Reading a nanobody interface on a Kazal-like domain, mutant by mutant

The target is a Kazal-like domain-containing protein from Characiphysae.

Target sequence: MAAAGTGADSSTTPRKAKCENFPDDMCTREYVPLCGSDGLTHSNECILCSDIRKKQQDIMVVKEGECVST

Starting nanobody, numbered sequentially along the chain: QVQLQESGGGLVQAGGSLRLSCAASGRTSSIKNMGWFRQAPGKEREFVATVIWSAGIAVYADFVKGRFTLSRDNAKNMVYLQMNSLKPEDTAVYYCGALIKYVNFLKAEYYDYWGQGTQVTVSS

Co-folded model of the target and the binder:
Amino acid sequence: MAAAGTGADSSTTPRKAKCENFPDDMCTREYVPLCGSDGLTHSNECILCSDIRKKQQDIMVVKEGECVST
Amino acid sequence: QVQLQESGGGLVQAGGSLRLSCAASGRTSSIKNMGWFRQAPGKEREFVATVIWSAGIAVYADFVKGRFTLSRDNAKNMVYLQMNSLKPEDTAVYYCGALIKYVNFLKAEYYDYWGQGTQVTVSS
Repeated sequence: MAAAGTGADSSTTPRKAKCENFPDDMCTREYVPLCGSDGLTHSNECILCSDIRKKQQDIMVVKEGECVST
Repeated sequence: QVQLQESGGGLVQAGGSLRLSCAASGRTSSIKNMGWFRQAPGKEREFVATVIWSAGIAVYADFVKGRFTLSRDNAKNMVYLQMNSLKPEDTAVYYCGALIKYVNFLKAEYYDYWGQGTQVTVSS
């Protein structure tokens, strides 16, 4: 019984958040979602970076897009 | 206190398949991700794949290129690494690792718990 996502071609290479491009918490409301290593969908890179700073957690981007796609 | 136990390693010819298993026991509710690293002689332990536990999403290193598939049995606290199209360069000790915190999961030094390792040998 497979519960994990596999084989989707939607940029599945994990990476660090690009927080050097978003040094403050002034984010647009554009929806360009990212799936974090915390298992949560973040609305855009800026919001993810704000959450990283607030929570003091090194949340990675595990894929582009929302976590739940299947 | 999390204990990890690997199984399924062995000797296989190039092009063959193996399925590795890792069972977690103890305080398993604290696990944030659980997956696999490998270490060849004289090399550093390198990331292979992990499952983000809360979302059930598998994440892979680039070198697997669809050859390995990681799956989870949530009820049994198990992860399975199906390894297909094996190459001699896949020869290594494979370690199951688990994180109980959100950190860079690509770096072996951040992992909280490790299994004892299981040898995979791919002959040419």

Both the structures and the rankings below are computed by prediction; none of them is a laboratory measurement.

1. I52V+V59T+Y102W. The starting design is the first template. In its CDR2, I52 packs against target S37 and V62, and V59 against P14 and V62. In CDR3, Y102 packs against S37, D38 and Q57, and its backbone hydrogen-bonds with the backbone of D58. The triple mutant ranks worse, so the template stays. The prediction gives no reliable placement of the mutant on the target, so new contacts cannot be read. Polar threonine in place of V59, which sits against nonpolar V62, may contribute, but the three replacements cannot be separated here.

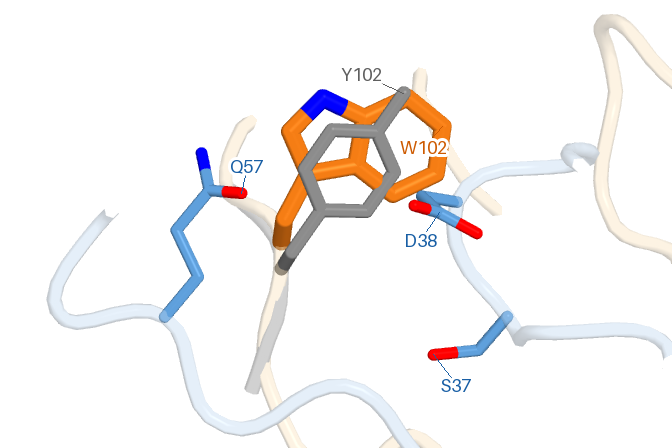
Close-up of Y102W laid onto the template's pose, with the old side chain gray, the new one orange and target residues S37, D38 and Q57 blue. Dashes in these pictures mark polar contacts in a single prediction; a bond that most other predictions lack is treated as absent in the text.

2. V51Y+V103R+N104K. V51, in CDR2, has no lasting contact with the target. In CDR3, V103 only grazes D58 and M60, while N104 packs against M60. This mutant ranks far worse, and the template is kept. Again the model does not settle on a trustworthy pose. Positive charges near target D58 might look attractive on paper, so the old contacts do not explain the size of the drop, and no single replacement can be blamed.

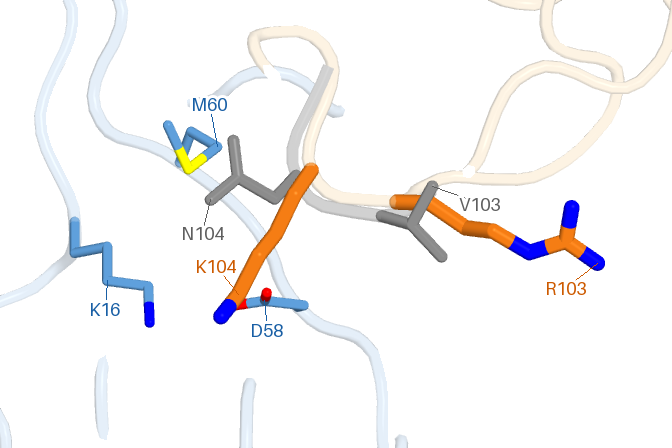
Close-up of V103R and N104K laid onto the template's pose, near target K16, D58 and M60.

3. N104E. This is a single replacement in CDR3, at the asparagine that packs against target M60. It is computed to be unfavorable, a plain loss, and the template does not change. E104 still packs against M60, and it adds packing and a salt bridge with K16. However, it also places a negative charge close to D58, which is negative too. That repulsion probably outweighs the new salt bridge.

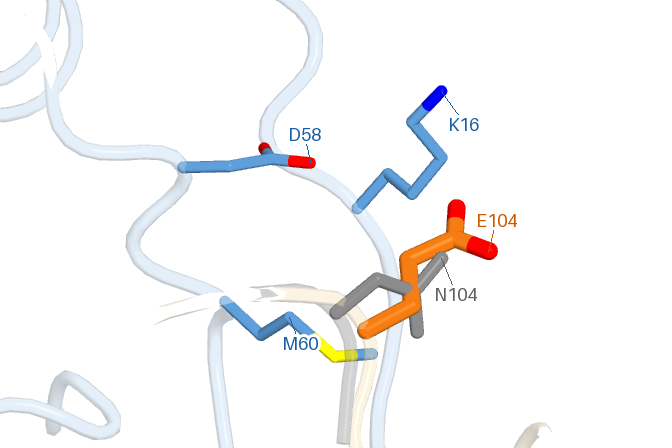
Close-up of N104E, with target residues K16, D58 and M60.

4. G56A+I57V+N104K. G56 makes no lasting target contact. Its CDR2 neighbor I57 packs against C67, and N104 in CDR3 packs against M60. The outcome is a large predicted loss, and the template carries on as before. No dependable pose emerges. I57V keeps a nonpolar side chain and only trims it, whereas N104K introduces a charge. The contacts do not show which of the three matters most.

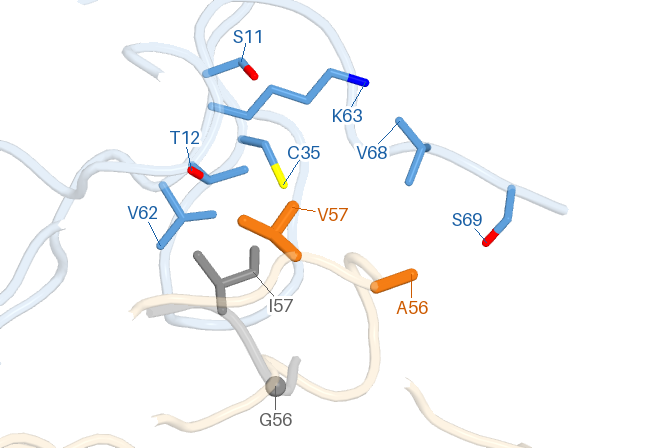
Close-up of G56A and I57V, near target residues including C35, V62, K63 and V68.

5. V51A+Y102F+F105Y. V51 has no steady partner on the target. Y102 packs against S37, D38 and Q57 and shares a backbone-to-backbone hydrogen bond with D58. F105, also in CDR3, packs against P14, S37, M60 and V62. The mutant ranks far worse than the template, which is retained. Its placement is too uncertain to interpret. F105Y adds a polar hydroxyl to a side chain with largely nonpolar neighbors, a possible cost, though the other two replacements may share the blame.

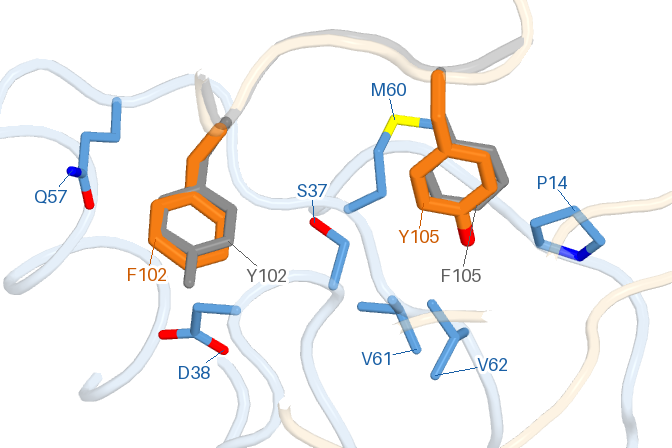
Close-up of Y102F and F105Y laid onto the template's pose, near target residues including P14, S37, D38, Q57, M60 and V62.

6. F105E. Here the same phenylalanine, packed against target P14, S37, M60 and V62, is replaced on its own. The change is expected to reduce affinity strongly, and the template stands. The model offers no pose firm enough to give new contacts. With only one replacement, the effect belongs to position 105, and the likely reason is simple: a negative charge is a poor substitute for a nonpolar ring beside proline, methionine and valine.

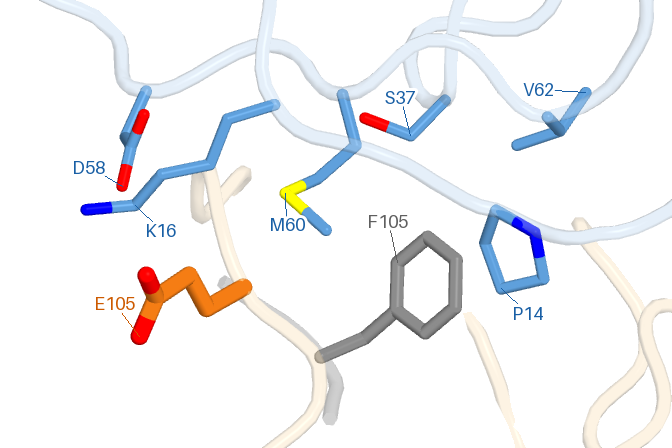
Close-up of F105E laid onto the template's pose, with target residues P14, K16, S37, D58, M60 and V62.

7. I52T+I57M+N104V. The two CDR2 isoleucines touch different parts of the target: I52 meets S37 and V62, and I57 meets C67. N104, in CDR3, packs against M60. Together the replacements rank far worse, leaving the template in place. The mutant's position on the target is not predicted with confidence. I52T puts a polar group where a nonpolar one met V62, which may hurt, but its share cannot be isolated.

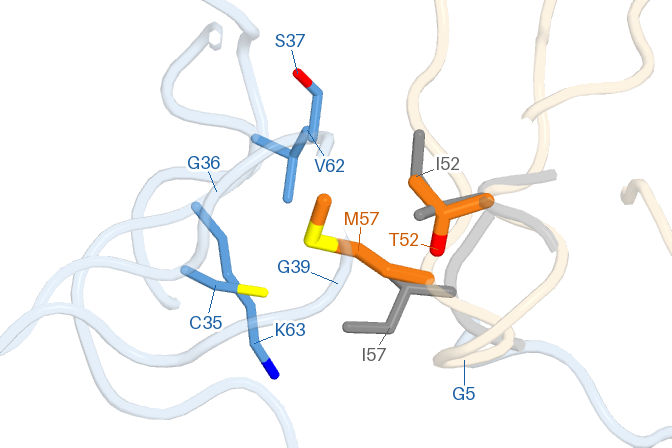
Close-up of I52T and I57M laid onto the template's pose, near target residues including C35, S37, G39, V62 and K63.

8. G56P+Y102F+L106E. G56 has no lasting contact. Y102 packs against S37, D38 and Q57, with its backbone bonded to that of D58, and L106 at the far side of this CDR3 stretch packs against P14 and M60. A large loss is predicted, and the template is unchanged. Once more there is no reliable pose to read. L106E swaps a nonpolar side chain for a charged one next to P14 and M60, a plausible source of trouble, though not a proven one.

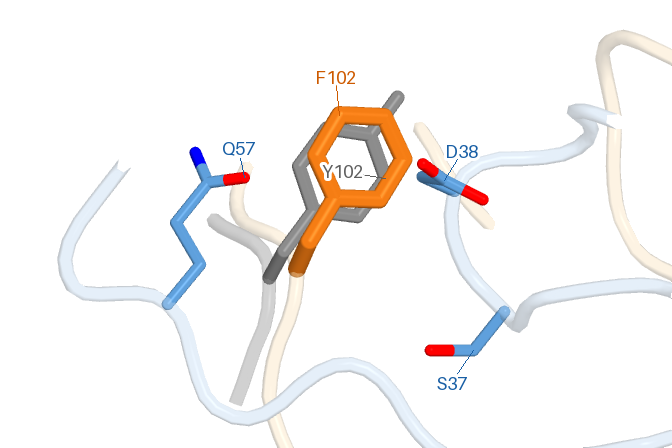
Close-up of Y102F, with target residues S37, D38 and Q57.

9. A55T. A55 is a small CDR2 residue packed against target G39. Replacing it leaves the ranking about the same, so the template is not updated. T55 keeps the contact with G39 and adds one with C67. Meanwhile neighboring S54 loses the hydrogen bond from its side chain to the backbone of D38. The gain and the loss may roughly cancel.

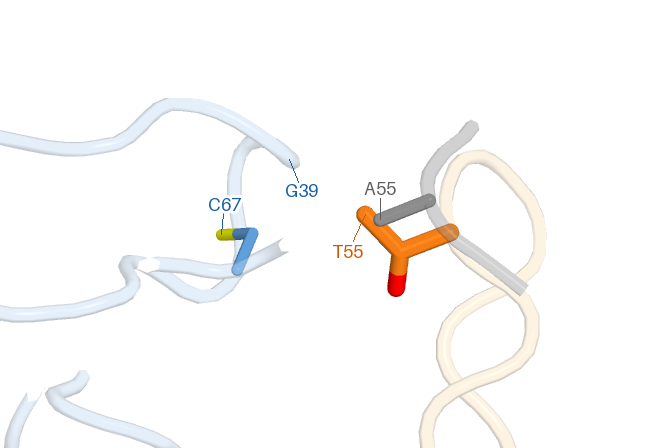
Close-up of A55T, with target residues G39 and C67.

10. I52V. This replacement, part of mutant 1, now stands alone. I52 packs against target S37 and V62. The ranking is essentially level with the template, which remains. V52 touches the same two residues. Both side chains are nonpolar and differ little in size, which probably explains the tie. It also suggests that the loss in mutant 1 owes more to V59T, Y102W or the combination.

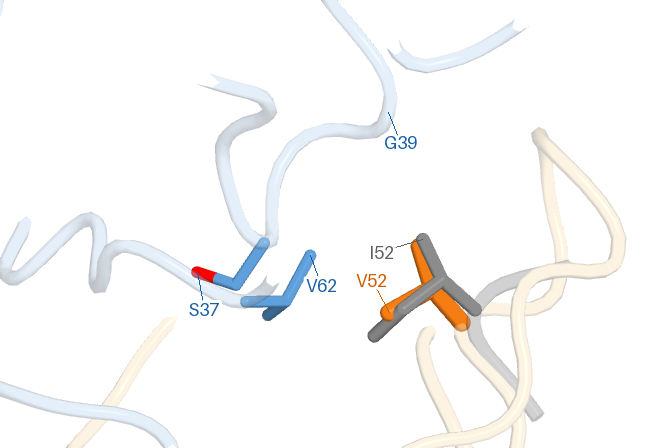
Close-up of I52V, with target residues S37, G39 and V62.

11. Y102I. The CDR3 tyrosine packs against S37, D38 and Q57, and its backbone pairs with that of D58. Isoleucine here is computed to be highly favorable: the mutant ranks far better and becomes the new template. I102 keeps the packing on D38 and Q57 and the backbone bond with D58. It gives up S37 and gains I59. A compact, fully nonpolar side chain meeting another isoleucine is a likely reason.

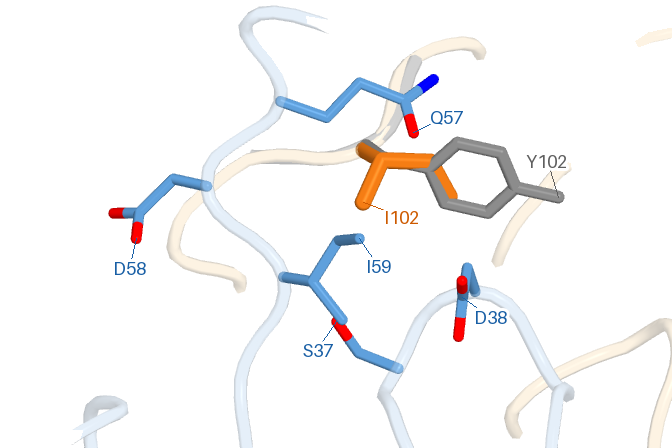
Close-up of Y102I, with target residues S37, D38, Q57, D58 and I59.

12. F105R. On the template that now carries I102, F105 still packs against P14, S37, M60 and V62. The arginine mutant ranks far worse and is not carried forward. The whole pose shifts. R105 bonds through its backbone to the backbone of S37, and its side chain hydrogen-bonds to the backbone of D38 and packs there. Elsewhere, I57 gains K63, L106 gains S37, and the N104 side chain bonds to the backbone of D58. In exchange, I52 loses V62, S54 its bond to D38, and A55 its contact with G39. A charged side chain probably suits this largely nonpolar spot poorly, despite the new bonds.

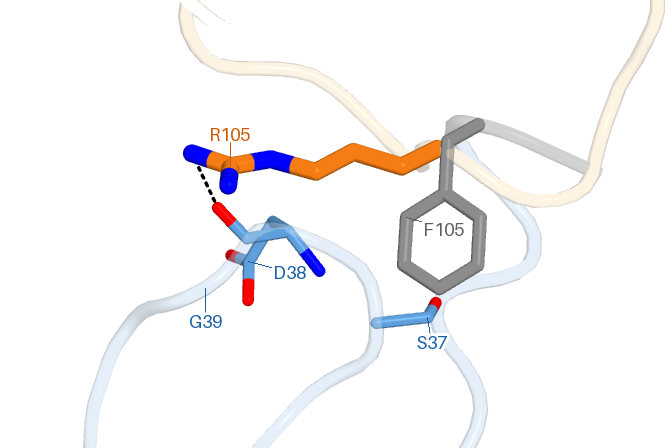
Close-up of F105R with the old binder laid onto the new pose, near target S37, D38 and G39.

13. V103P. V103 lies in CDR3 between two contact residues but itself only brushes target D58 and M60. The single replacement brings a large predicted loss, and the template holds. No confident placement is available. So slight an old contact does not explain the drop. Proline restricts the backbone, which may disturb this loop as it stands in the current template.

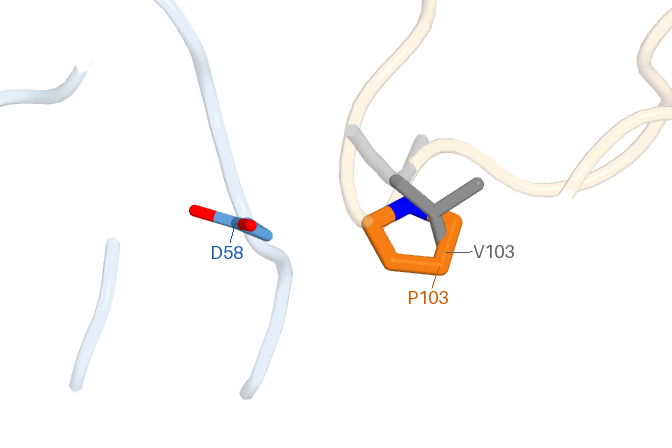
Close-up of V103P laid onto the template's pose, near target D58.

14. I102T. The isoleucine gained in mutant 11 packs against D38, Q57 and I59, with its backbone bonded to that of D58. Threonine is expected to reduce affinity greatly, so I102 stays in the template. T102 has no lasting target contact, and the pose moves. V103 picks up packing on S37 and D38 and a hydrogen bond from its backbone to S37, while S54 loses its bond to D38. Threonine is smaller and more polar than isoleucine, which probably costs the nonpolar contact.

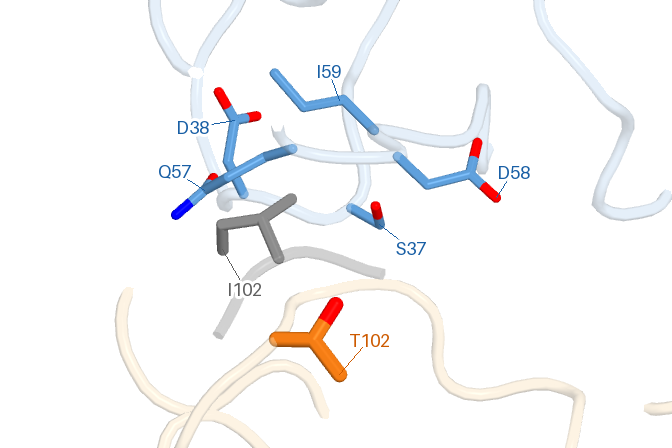
Close-up of I102T, with target residues S37, D38, Q57, D58 and I59.

15. S54Y+I57L+Y110L. In CDR2, the S54 side chain hydrogen-bonds to the backbone of D38, and I57 packs against C67. Y110, late in CDR3, has no steady contact with the target. The mutant ranks better, a plain gain, and becomes the template. Y54 packs against G39 and L40, L57 packs against K63, and L110 still touches nothing lastingly. The larger aromatic surface at position 54 may help, but the three replacements share the credit.

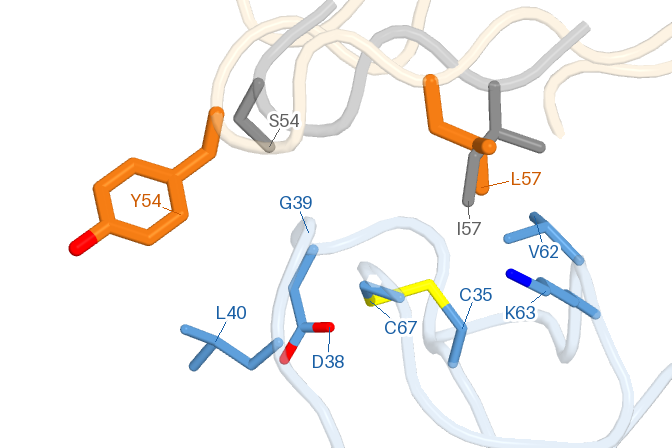
Close-up of S54Y and I57L, near target residues including C35, D38, G39, L40, K63 and C67.

16. A58V+V103P+F105V. A58, in CDR2, has no steady contact. V103 grazes D58 and M60, and F105 packs against P14, S37, M60 and V62. This combination is predicted to be a plain gain over the template and replaces it. The pose shifts. V58 brushes T12, P103 brushes D38 and Q57, and V105 packs against S37 while pairing with it backbone to backbone. I52 trades S37 and V62 for G39. The Y54 side chain now hydrogen-bonds to the backbone of G39 and packs on V68 instead of G39. V105 is smaller than phenylalanine but still nonpolar, which may allow the new arrangement. V103P alone ranks far worse in mutant 13, so its effect seems to depend on its surroundings.

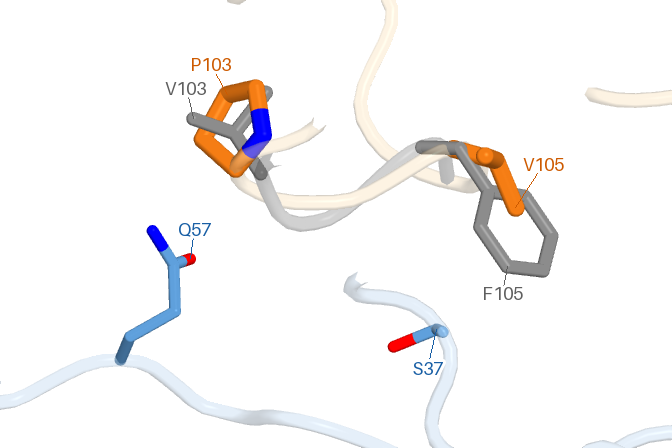
Close-up of V103P and F105V with the old binder laid onto the new pose, near target S37 and Q57.

17. L57I+L106T+K107V. In the current template, L57 packs against C35 and K63, L106 against P14, S37 and M60, and K107 barely reaches D58. The mutant ranks far worse, and the template is kept. Its pose cannot be trusted, so the new contacts are unknown. L106T replaces a nonpolar side chain with a polar one beside P14 and M60, a reasonable suspect, but nothing separates it from the other two.

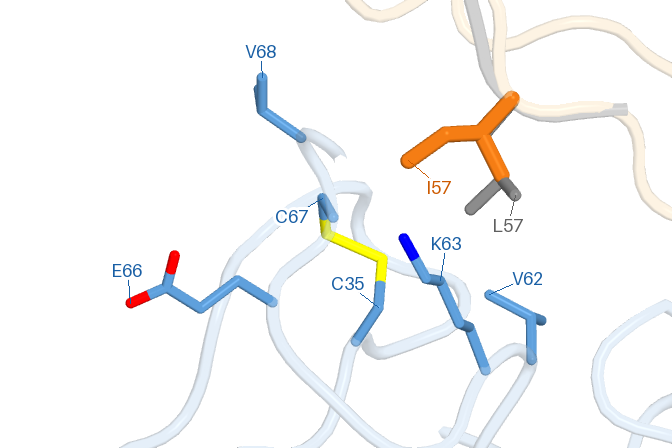
Close-up of L57I laid onto the template's pose, near target residues including C35, V62, K63, C67 and V68.

The best-ranked design overall is mutant 16. It differs from the start by S54Y, I57L, A58V, Y102I, V103P, F105V and Y110L, and is predicted to be far better than it.

Final nanobody: QVQLQESGGGLVQAGGSLRLSCAASGRTSSIKNMGWFRQAPGKEREFVATVIWYAGLVVYADFVKGRFTLSRDNAKNMVYLQMNSLKPEDTAVYYCGALIKIPNVLKAELYDYWGQGTQVTVSS

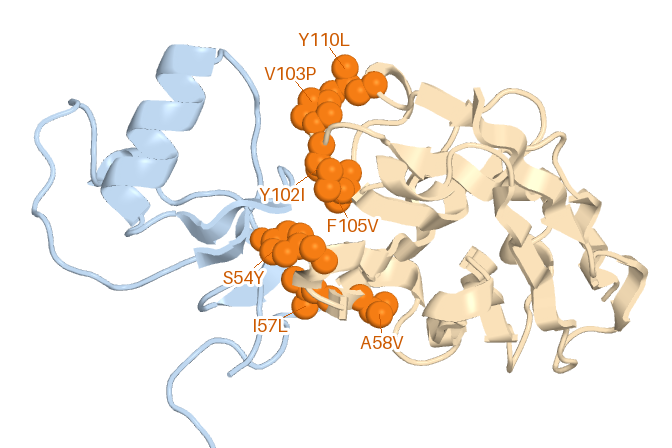
The whole final complex, with the target pale blue, the binder pale orange and the side chains that differ from the start shown as orange spheres.

What does this target want from a binder? The predictions favor a mostly nonpolar surface built from CDR2 and CDR3, with a few well-placed hydrogen bonds.

In CDR3, position 102 gives the clearest lesson: isoleucine is strongly favored over both tyrosine and threonine. Phenylalanine and tryptophan appear only in losing combinations, so their own effects stay open. Position 105 disfavors charge of either sign; valine does well there, though only alongside other replacements. Leucine at 106 sits against P14, S37 and M60, and both mutants that replace it with a polar or charged residue lose heavily, again in company. Asparagine at 104 is best kept: its side chain bonds to S37 and the backbone of D58 in the final model, and glutamate alone ranks worse near that aspartate.

In CDR2, tyrosine at 54 reaches G39 and V68, and leucine at 57 meets C35 and K63; both arrived in a favorable group, so their separate worth is unproven. Position 52 accepts isoleucine or valine equally, and 55 tolerates alanine or threonine. V59, against P14 and V62, is a sensible nonpolar residue to keep.

Avoid placing charge among P14, M60 and V62, or negative charge beside D58. Treat proline at 103 with care, since its predicted effect changes with its neighbors.